# Reading a nanobody interface with DNA-directed RNA polymerase

The target is a DNA-directed RNA polymerase sequence, possibly a single domain: MDEPIMTKYEYTRIRGIRIQQLIDGMQPFVDYDKDESEENIFIRELKDKKIPLKITRPCGYNKSVDIPVSDMNVERFIN

The starting binder is a 112-residue nanobody (VHH): EVQLVESGGGLVQAGGSLRLSCVASGIDISDNALAWYRQPPGNERDWVATIWEDQKKYADSVKGRFTVSRDNAKNTLYLQMNSLEPEDTATYYCWDVSRQIWGQGTLVTVSS

The two are predicted to dock like this:
């Protein structure tokens, strides 16, 4: 079964949310250097499938599904 | 309606222990990343601990004293706080990281 592909809109949203969480002091789920920018940490989390967020997509009349970011294909954003 | 409700706060002497609970309703939290934050009087909200899958992360100020855990059958997040210090006095908030939902808070006061 194919991984769901993250859209550019979804990427922009989760990037903003996750970077703000890191700025606010939440520890990342990847190893990081103390001087490292939150952007670099975010990209490493994305590559390692360690982003702890979910995305909601519609899946029928008045129904939705929550998709863990860690289950998504994000290859287009991490070249 | 999605709600996170904290309980278990109160007055405790320094060196004591307290266990906070956060019960979720309207949402299943079993796969979600969950966190505790705290807001000391007159200060900004600080991150305390996060649990996701089997991974637990802690702020340096609470490592070795606080333990985060969850019971998925009860849809509940816990914070065990040991060796409490007056600096731990704060309103403690439950946060569903995955869905970005805050609880209402429970006050913990640690006296000398």
């Amino acid at each position: 079964m194919d991984e769901p592909i993250m859209t550019k809109y979804e990427y922009t949203r989760i990037r903003g949310i996750r970077i703000q969480q890191l700025i606010d002091g939440m520890q990342p789920f990847v190893d990081y250097d103390k001087d490292e920018s939150e952007e670099n940490i975010f990209i490493r989390e994305l590559k390692d499938k360690k982003i702890p967020l979910k995305i909601t997509r519609p899946c029928g009349y008045n129904k939705s599904v929550d998709i863990p970011v860690s289950d998504m294909n994000v290859e287009r954003f991490i070249n | 309606e999605v709600q996170l409700v904290e309980s278990g706060g109160g007055l405790v002497q320094a060196g004591g222990s307290l266990r906070l609970s956060c019960v979720a309703s309207g949402i299943d939290i079993s796969d979600n990343a969950l966190a505790w934050y705290r807001q000391p009087p007159g200060n900004e909200r600080d991150w305390v601990a996060t649990i996701w899958e089997d991974q637990k992360k802690y702020a340096d100020s609470v490592k070795g004293r606080f333990t985060v855990s969850r019971d998925n059958a009860k849809n509940t997040l816990y914070l065990q706080m040991n060796s409490l210090e007056p600096e731990d006095t704060a309103t403690y908030y439950c946060w569903d990281v995955s869905r970005q939902i805050w609880g209402q808070g429970t006050l913990v006061t640690v006296s000398s």

The site takes in the target's helical Ile17 and Gln21, a loop from Gly25 to Phe29, another from Lys50 to Pro52, and the strand residues Leu53, Lys54 and Asp66. Numbering is sequential along each chain, with no antibody scheme applied.

All structures and outcomes here are a prediction model's reading of the interface, and none is a laboratory measurement. Each step is made on, and compared with, the best design so far, called the parent sequence.

## CDR2 and CDR3 around the target's loops and strands

The first step, W52L, is predicted to underperform the parent sequence by a wide margin. The binder's Trp52, in CDR2, rests against the target's Phe29, Lys50, Ile51 and Pro52, and with leucine there is no reliable bound structure. A smaller aliphatic group probably cannot cover the surface that the broad indole does.

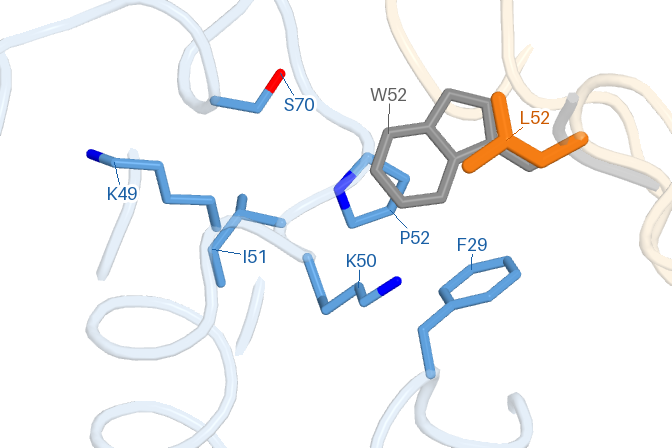
W52L beside the target's Phe29, Lys50, Ile51 and Pro52, with the old side chain gray, the new one orange and target residues blue. Here and below, any dashes link polar atoms that lie close in one sampled model; the description keeps to bonds found in a majority of the models.

R99N is expected to leave the binder less able to bind. Arg99, in CDR3, lies against the target's Asp66 and forms a salt bridge with it, whereas asparagine hardly reaches that residue. The loss of both length and positive charge is the likely cost.

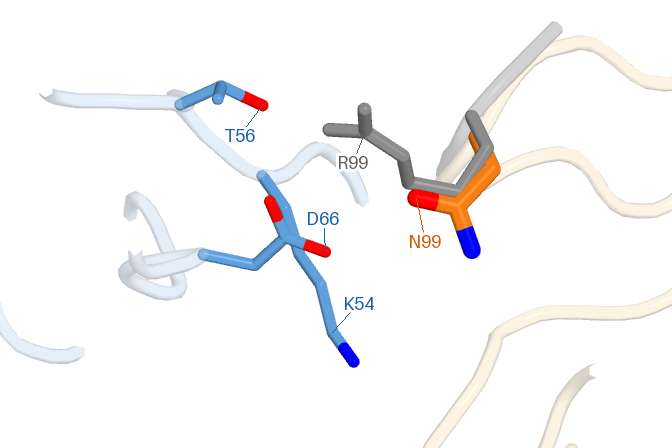
R99N with the target's Lys54, Thr56 and Asp66.

The K57W variant is modelled as a weaker binder than its parent. Either side chain at this CDR2 position contacts the target's Gln27 and Phe29. With tryptophan, however, the binder's framework Tyr37 loses the target's Met26, and its Trp47 loses Gly25 and Met26. The bulky ring may lever the framework away from that loop.

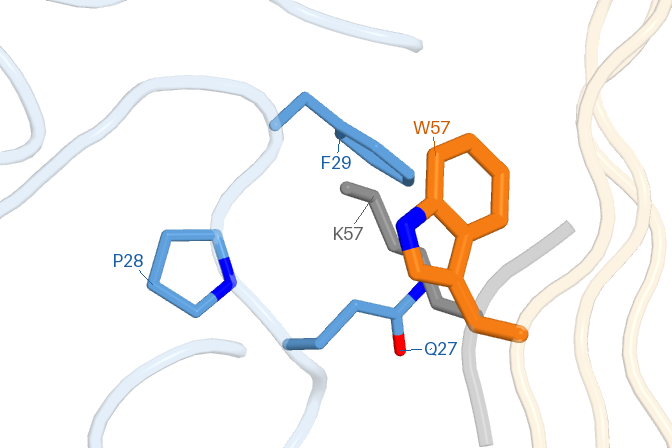
K57W with the target's Gln27, Pro28 and Phe29.

Under Y58I, the predicted interface becomes neither stronger nor weaker. CDR2's Tyr58 makes a backbone hydrogen bond to the target's Gln27, which isoleucine only grazes. Neither that bond nor the ring seems to matter much, and the parent keeps tyrosine.

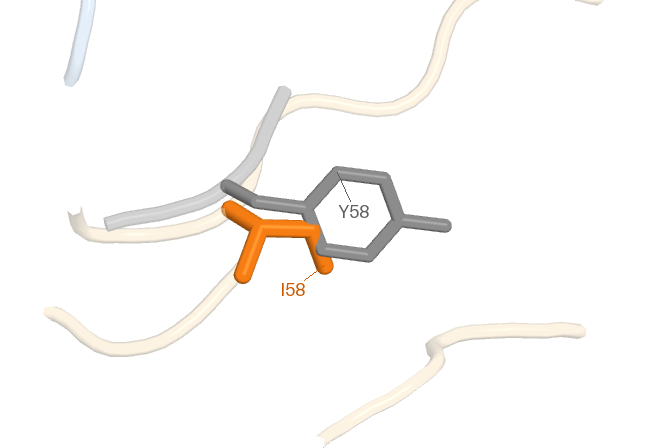
Y58I, with no target residue near enough to be drawn.

## CDR1 and its neighbors around Lys54 and Pro52

When N32S/S98A/R99W is introduced, predicted binding declines sharply. In the parent, CDR1's Asn32 hydrogen bonds to the target's Lys54, CDR3's Ser98 bonds to the backbone at Pro52 and Lys54, and Arg99 pairs with Asp66. The variant has no dependable pose. Several polar links are disturbed together, so no single substitution can take the blame.

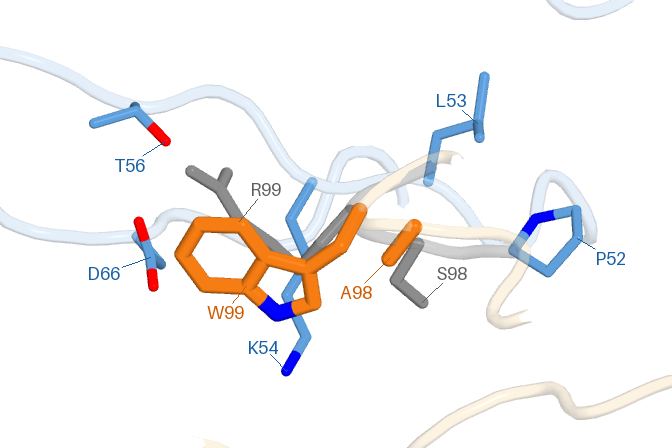
The S98A/R99W substitutions with the target's Pro52, Leu53, Lys54 and Asp66.

D31S has no expected effect on affinity. CDR1's Asp31 only brushes the target's Lys54, while serine hydrogen bonds to it. The new bond may just offset the removal of a negative charge near the lysine. The parent is unchanged.

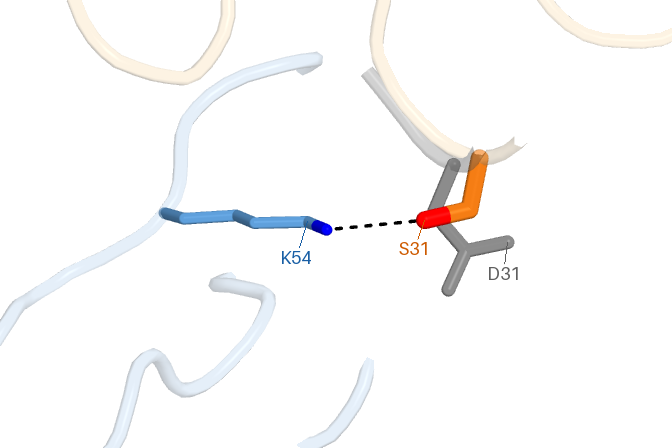
D31S with the target's Lys54.

D31S/N32D/Q55E is predicted to outperform the parent sequence, and replaces it. Ser31 again bonds to the target's Lys54, and Asp32 turns the hydrogen bond of Asn32 into a salt bridge with that lysine. In CDR2, Glu55 keeps glutamine's contact with the target's Phe29 and adds a salt bridge to Lys50.

In CDR3, Ser98 picks up the target's Leu53, while Arg99 sits less snugly on Asp66 and comes near the like-charged Lys54. Placing acids opposite lysines plausibly explains the net gain. D31S alone was neutral, but the other substitutions are not separated.

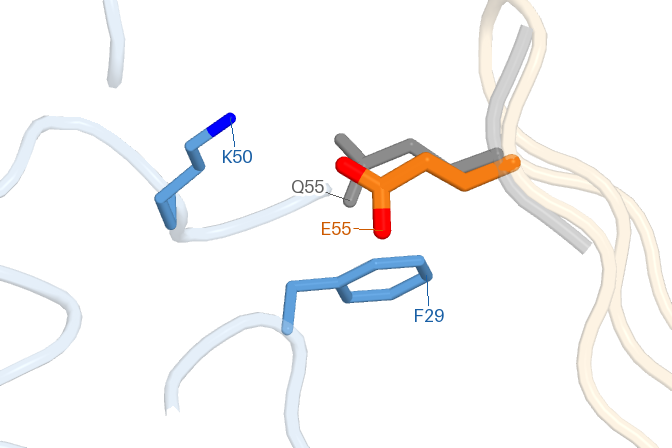
The Q55E substitution with the target's Phe29 and Lys50.

V97S is thought to leave the binder less able to engage the target. Like valine, serine at this CDR3 position touches the target's Met26, and it adds a backbone hydrogen bond to Gln21. But the binder's Tyr37 loses Met26, which suggests that valine's nonpolar bulk helps hold the cluster around the methionine together.

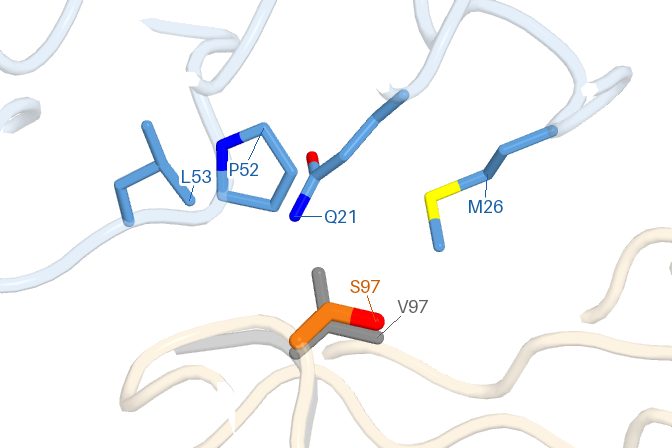
V97S with the target's Gln21, Met26, Pro52 and Leu53.

The W52V/K57Q/S98F variant comes out as a far weaker binder in the prediction, with no trustworthy docking arrangement. It shrinks the binder's Trp52, replaces Lys57 beside the target's Gln27 and Phe29, and puts a large ring where Ser98 meets the target's backbone. Given W52L, losing the indole might be enough, though this step cannot show that.

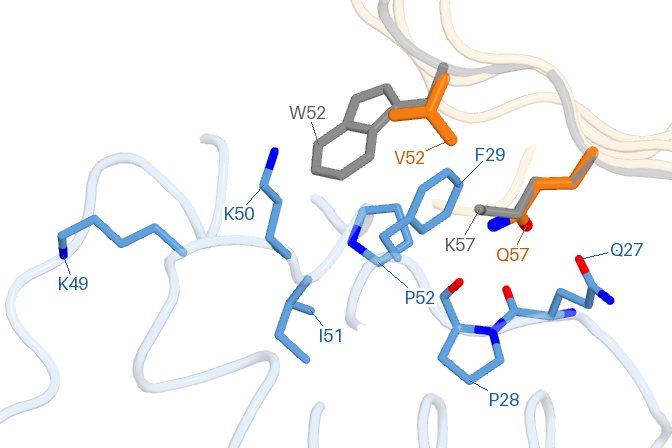
W52V/K57Q laid onto the earlier design's pose, with the target's Gln27, Phe29, Lys50 and Pro52.

Under A33K, the modelled interface becomes much weaker. CDR1's Ala33 sits against the target's Pro52, and the lysine variant finds no convincing pose. A space that suits a methyl group probably cannot accept a long, charged chain.

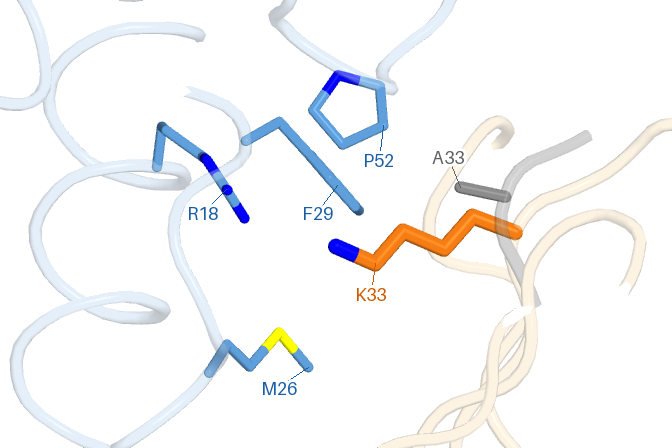
A33K with the target's Arg18, Met26, Phe29 and Pro52.

When D32T is introduced, predicted binding improves, and this variant becomes the parent. Threonine trades the salt bridge with the target's Lys54 for a hydrogen bond, and the surrounding contacts rearrange. The binder's Ser31 adds a backbone bond to Lys54, and Val97 adds one to Gln21. Ser98 gives up its earlier contacts with Pro52 and Lys54 for a side-chain bond to the Lys54 backbone. Local fit appears to count for more than charge at position 32.

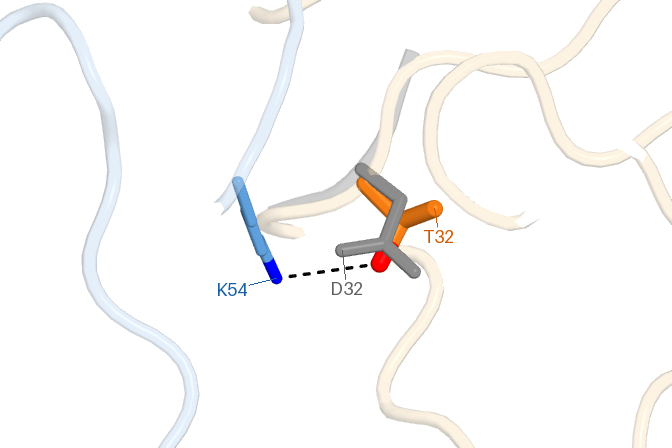
D32T with the target's Lys54.

## CDR3 and CDR1 along the Leu53–Lys54 strand

The expected effect of S98T on affinity is detrimental. Threonine keeps serine's contact with the target's Leu53 and its bond to the Lys54 backbone, and it also presses against Lys54. The contacts offer no clear explanation, although the added methyl could crowd the site.

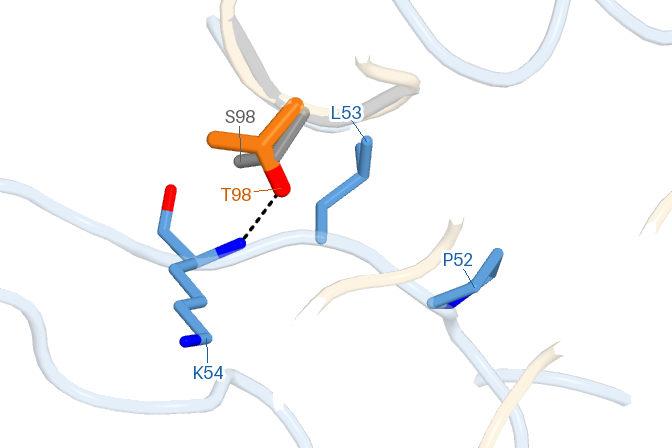
S98T with the target's Pro52, Leu53 and Lys54.

S31I/S98P/R99S is predicted to fall far short of the parent sequence. Ile31 loses serine's bonds to the target's Lys54, and Ser99 loses arginine's salt bridge to Asp66. Pro98 touches Leu53 and Lys54 but has neither a hydroxyl nor a backbone NH to donate a bond. The binder's Val97 also lets go of Gln21. These polar losses probably add up, in unknown shares.

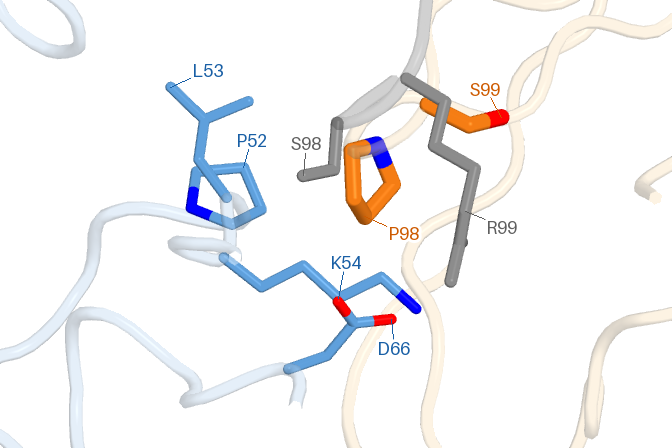
The S98P/R99S substitutions with the target's Pro52, Leu53, Lys54 and Asp66.

S98A is expected to leave the binder much less able to bind. Alanine contacts the target's Leu53 and Lys54, but the bond to the Lys54 backbone disappears. The binder's Val97 reaches the target's Pro52, and Arg99 again approaches the positive Lys54. Since threonine costs less than alanine, the hydroxyl looks like the key feature, best carried on the smaller serine.

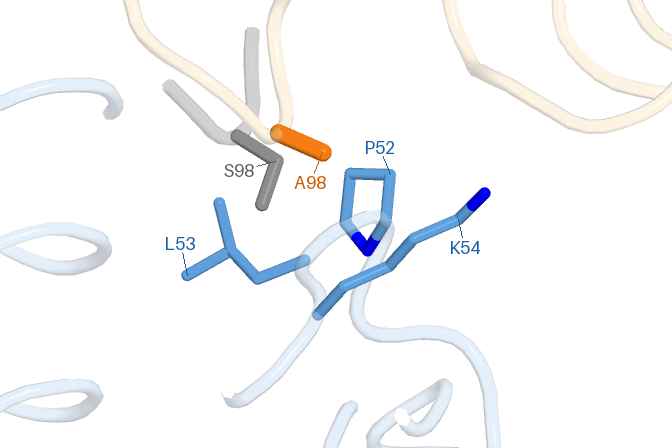
S98A with the target's Pro52, Leu53 and Lys54.

The T32N variant, which restores the starting residue, is modelled as the weaker binder. Asparagine still hydrogen bonds to the target's Lys54, but the binder's Ser31 and Val97 lose their backbone bonds to Lys54 and Gln21, respectively. Val97 gains Pro52, and Ser98 returns to its earlier bonds with the Pro52 and Lys54 backbone. Threonine's advantage over both aspartate and asparagine may lie in how it positions its neighbors.

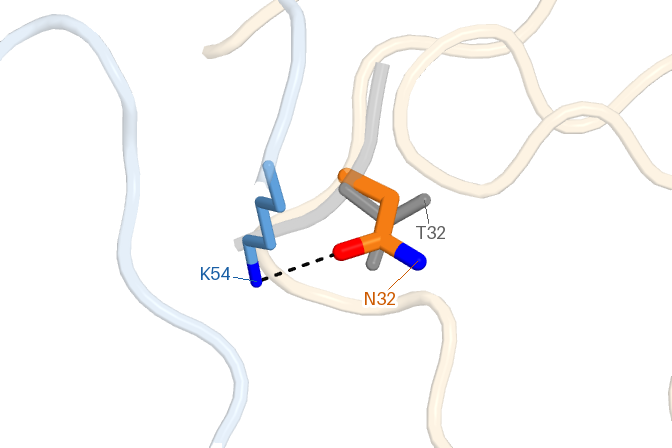
T32N with the target's Lys54.

## CDR3 beside Gln21 and Met26

Under W95Y, the predicted interface becomes much stronger, and the substitution is carried forward. CDR3's Trp95 lies against the target's Gln21 and Met26. Tyrosine keeps the methionine contact and hydrogen bonds to Gln21, so a smaller ring with a polar tip seems to suit this mixed surface.

The binder's Val97 also gains the target's Pro52, and Ser98 resumes its earlier bonds with the Pro52 and Lys54 backbone. Both shifts accompanied T32N as well, so they are unlikely to explain the gain by themselves.

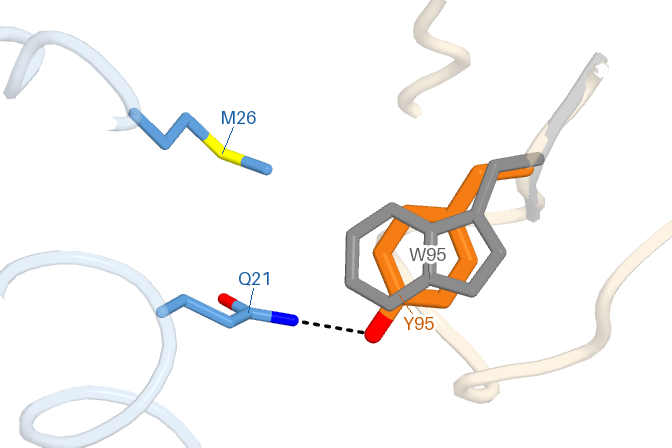
W95Y with the target's Gln21 and Met26.

## The whole interface

The best design overall carries D31S/N32T/Q55E/W95Y. Its interface is modelled with confidence, and it is predicted to bind far better than the starting nanobody.

Its sequence is: EVQLVESGGGLVQAGGSLRLSCVASGIDISSTALAWYRQPPGNERDWVATIWEDEKKYADSVKGRFTVSRDNAKNTLYLQMNSLEPEDTATYYCYDVSRQIWGQGTLVTVSS

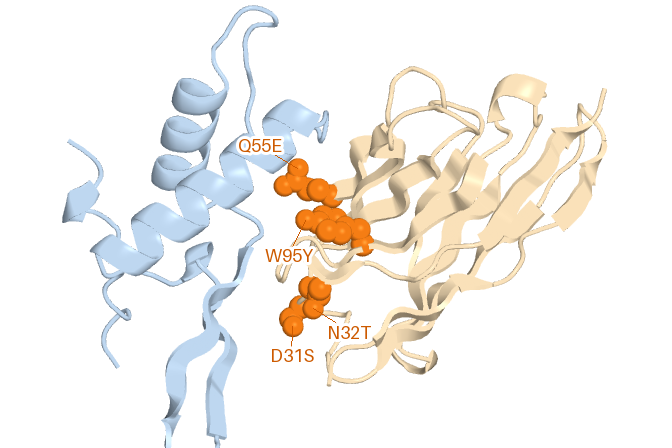
The final complex, with the target pale blue, the binder pale orange and side chains that differ from the start as orange spheres.

The predictions favor a closely fitted nonpolar center. On the binder, that means a broad aromatic Trp52 against the target's Phe29 and Pro52, with a small Ala33 nearby. Tyr37, Trp47 and Val97 gather around the target's Met26, joined by Tyr95, which also bonds to Gln21.

Along the target's strand, they favor small hydroxyl side chains on the binder: Ser98 against the backbone and Thr32 at Lys54. Ser31 bonds there too, although it was neutral alone. Opposite charges suit the flanks, with the binder's Arg99 reaching the target's Asp66 and Glu55 reaching Lys50, though Glu55 was never tested separately.

The changes they disfavor are shrinking Trp52, putting a long charged residue at 33 or a bulky ring at 57, making 97 polar, altering Ser98 even slightly, and removing the reach and charge of Arg99. Extra contacts alone are a poor guide, since they can come with crowding or with losses elsewhere.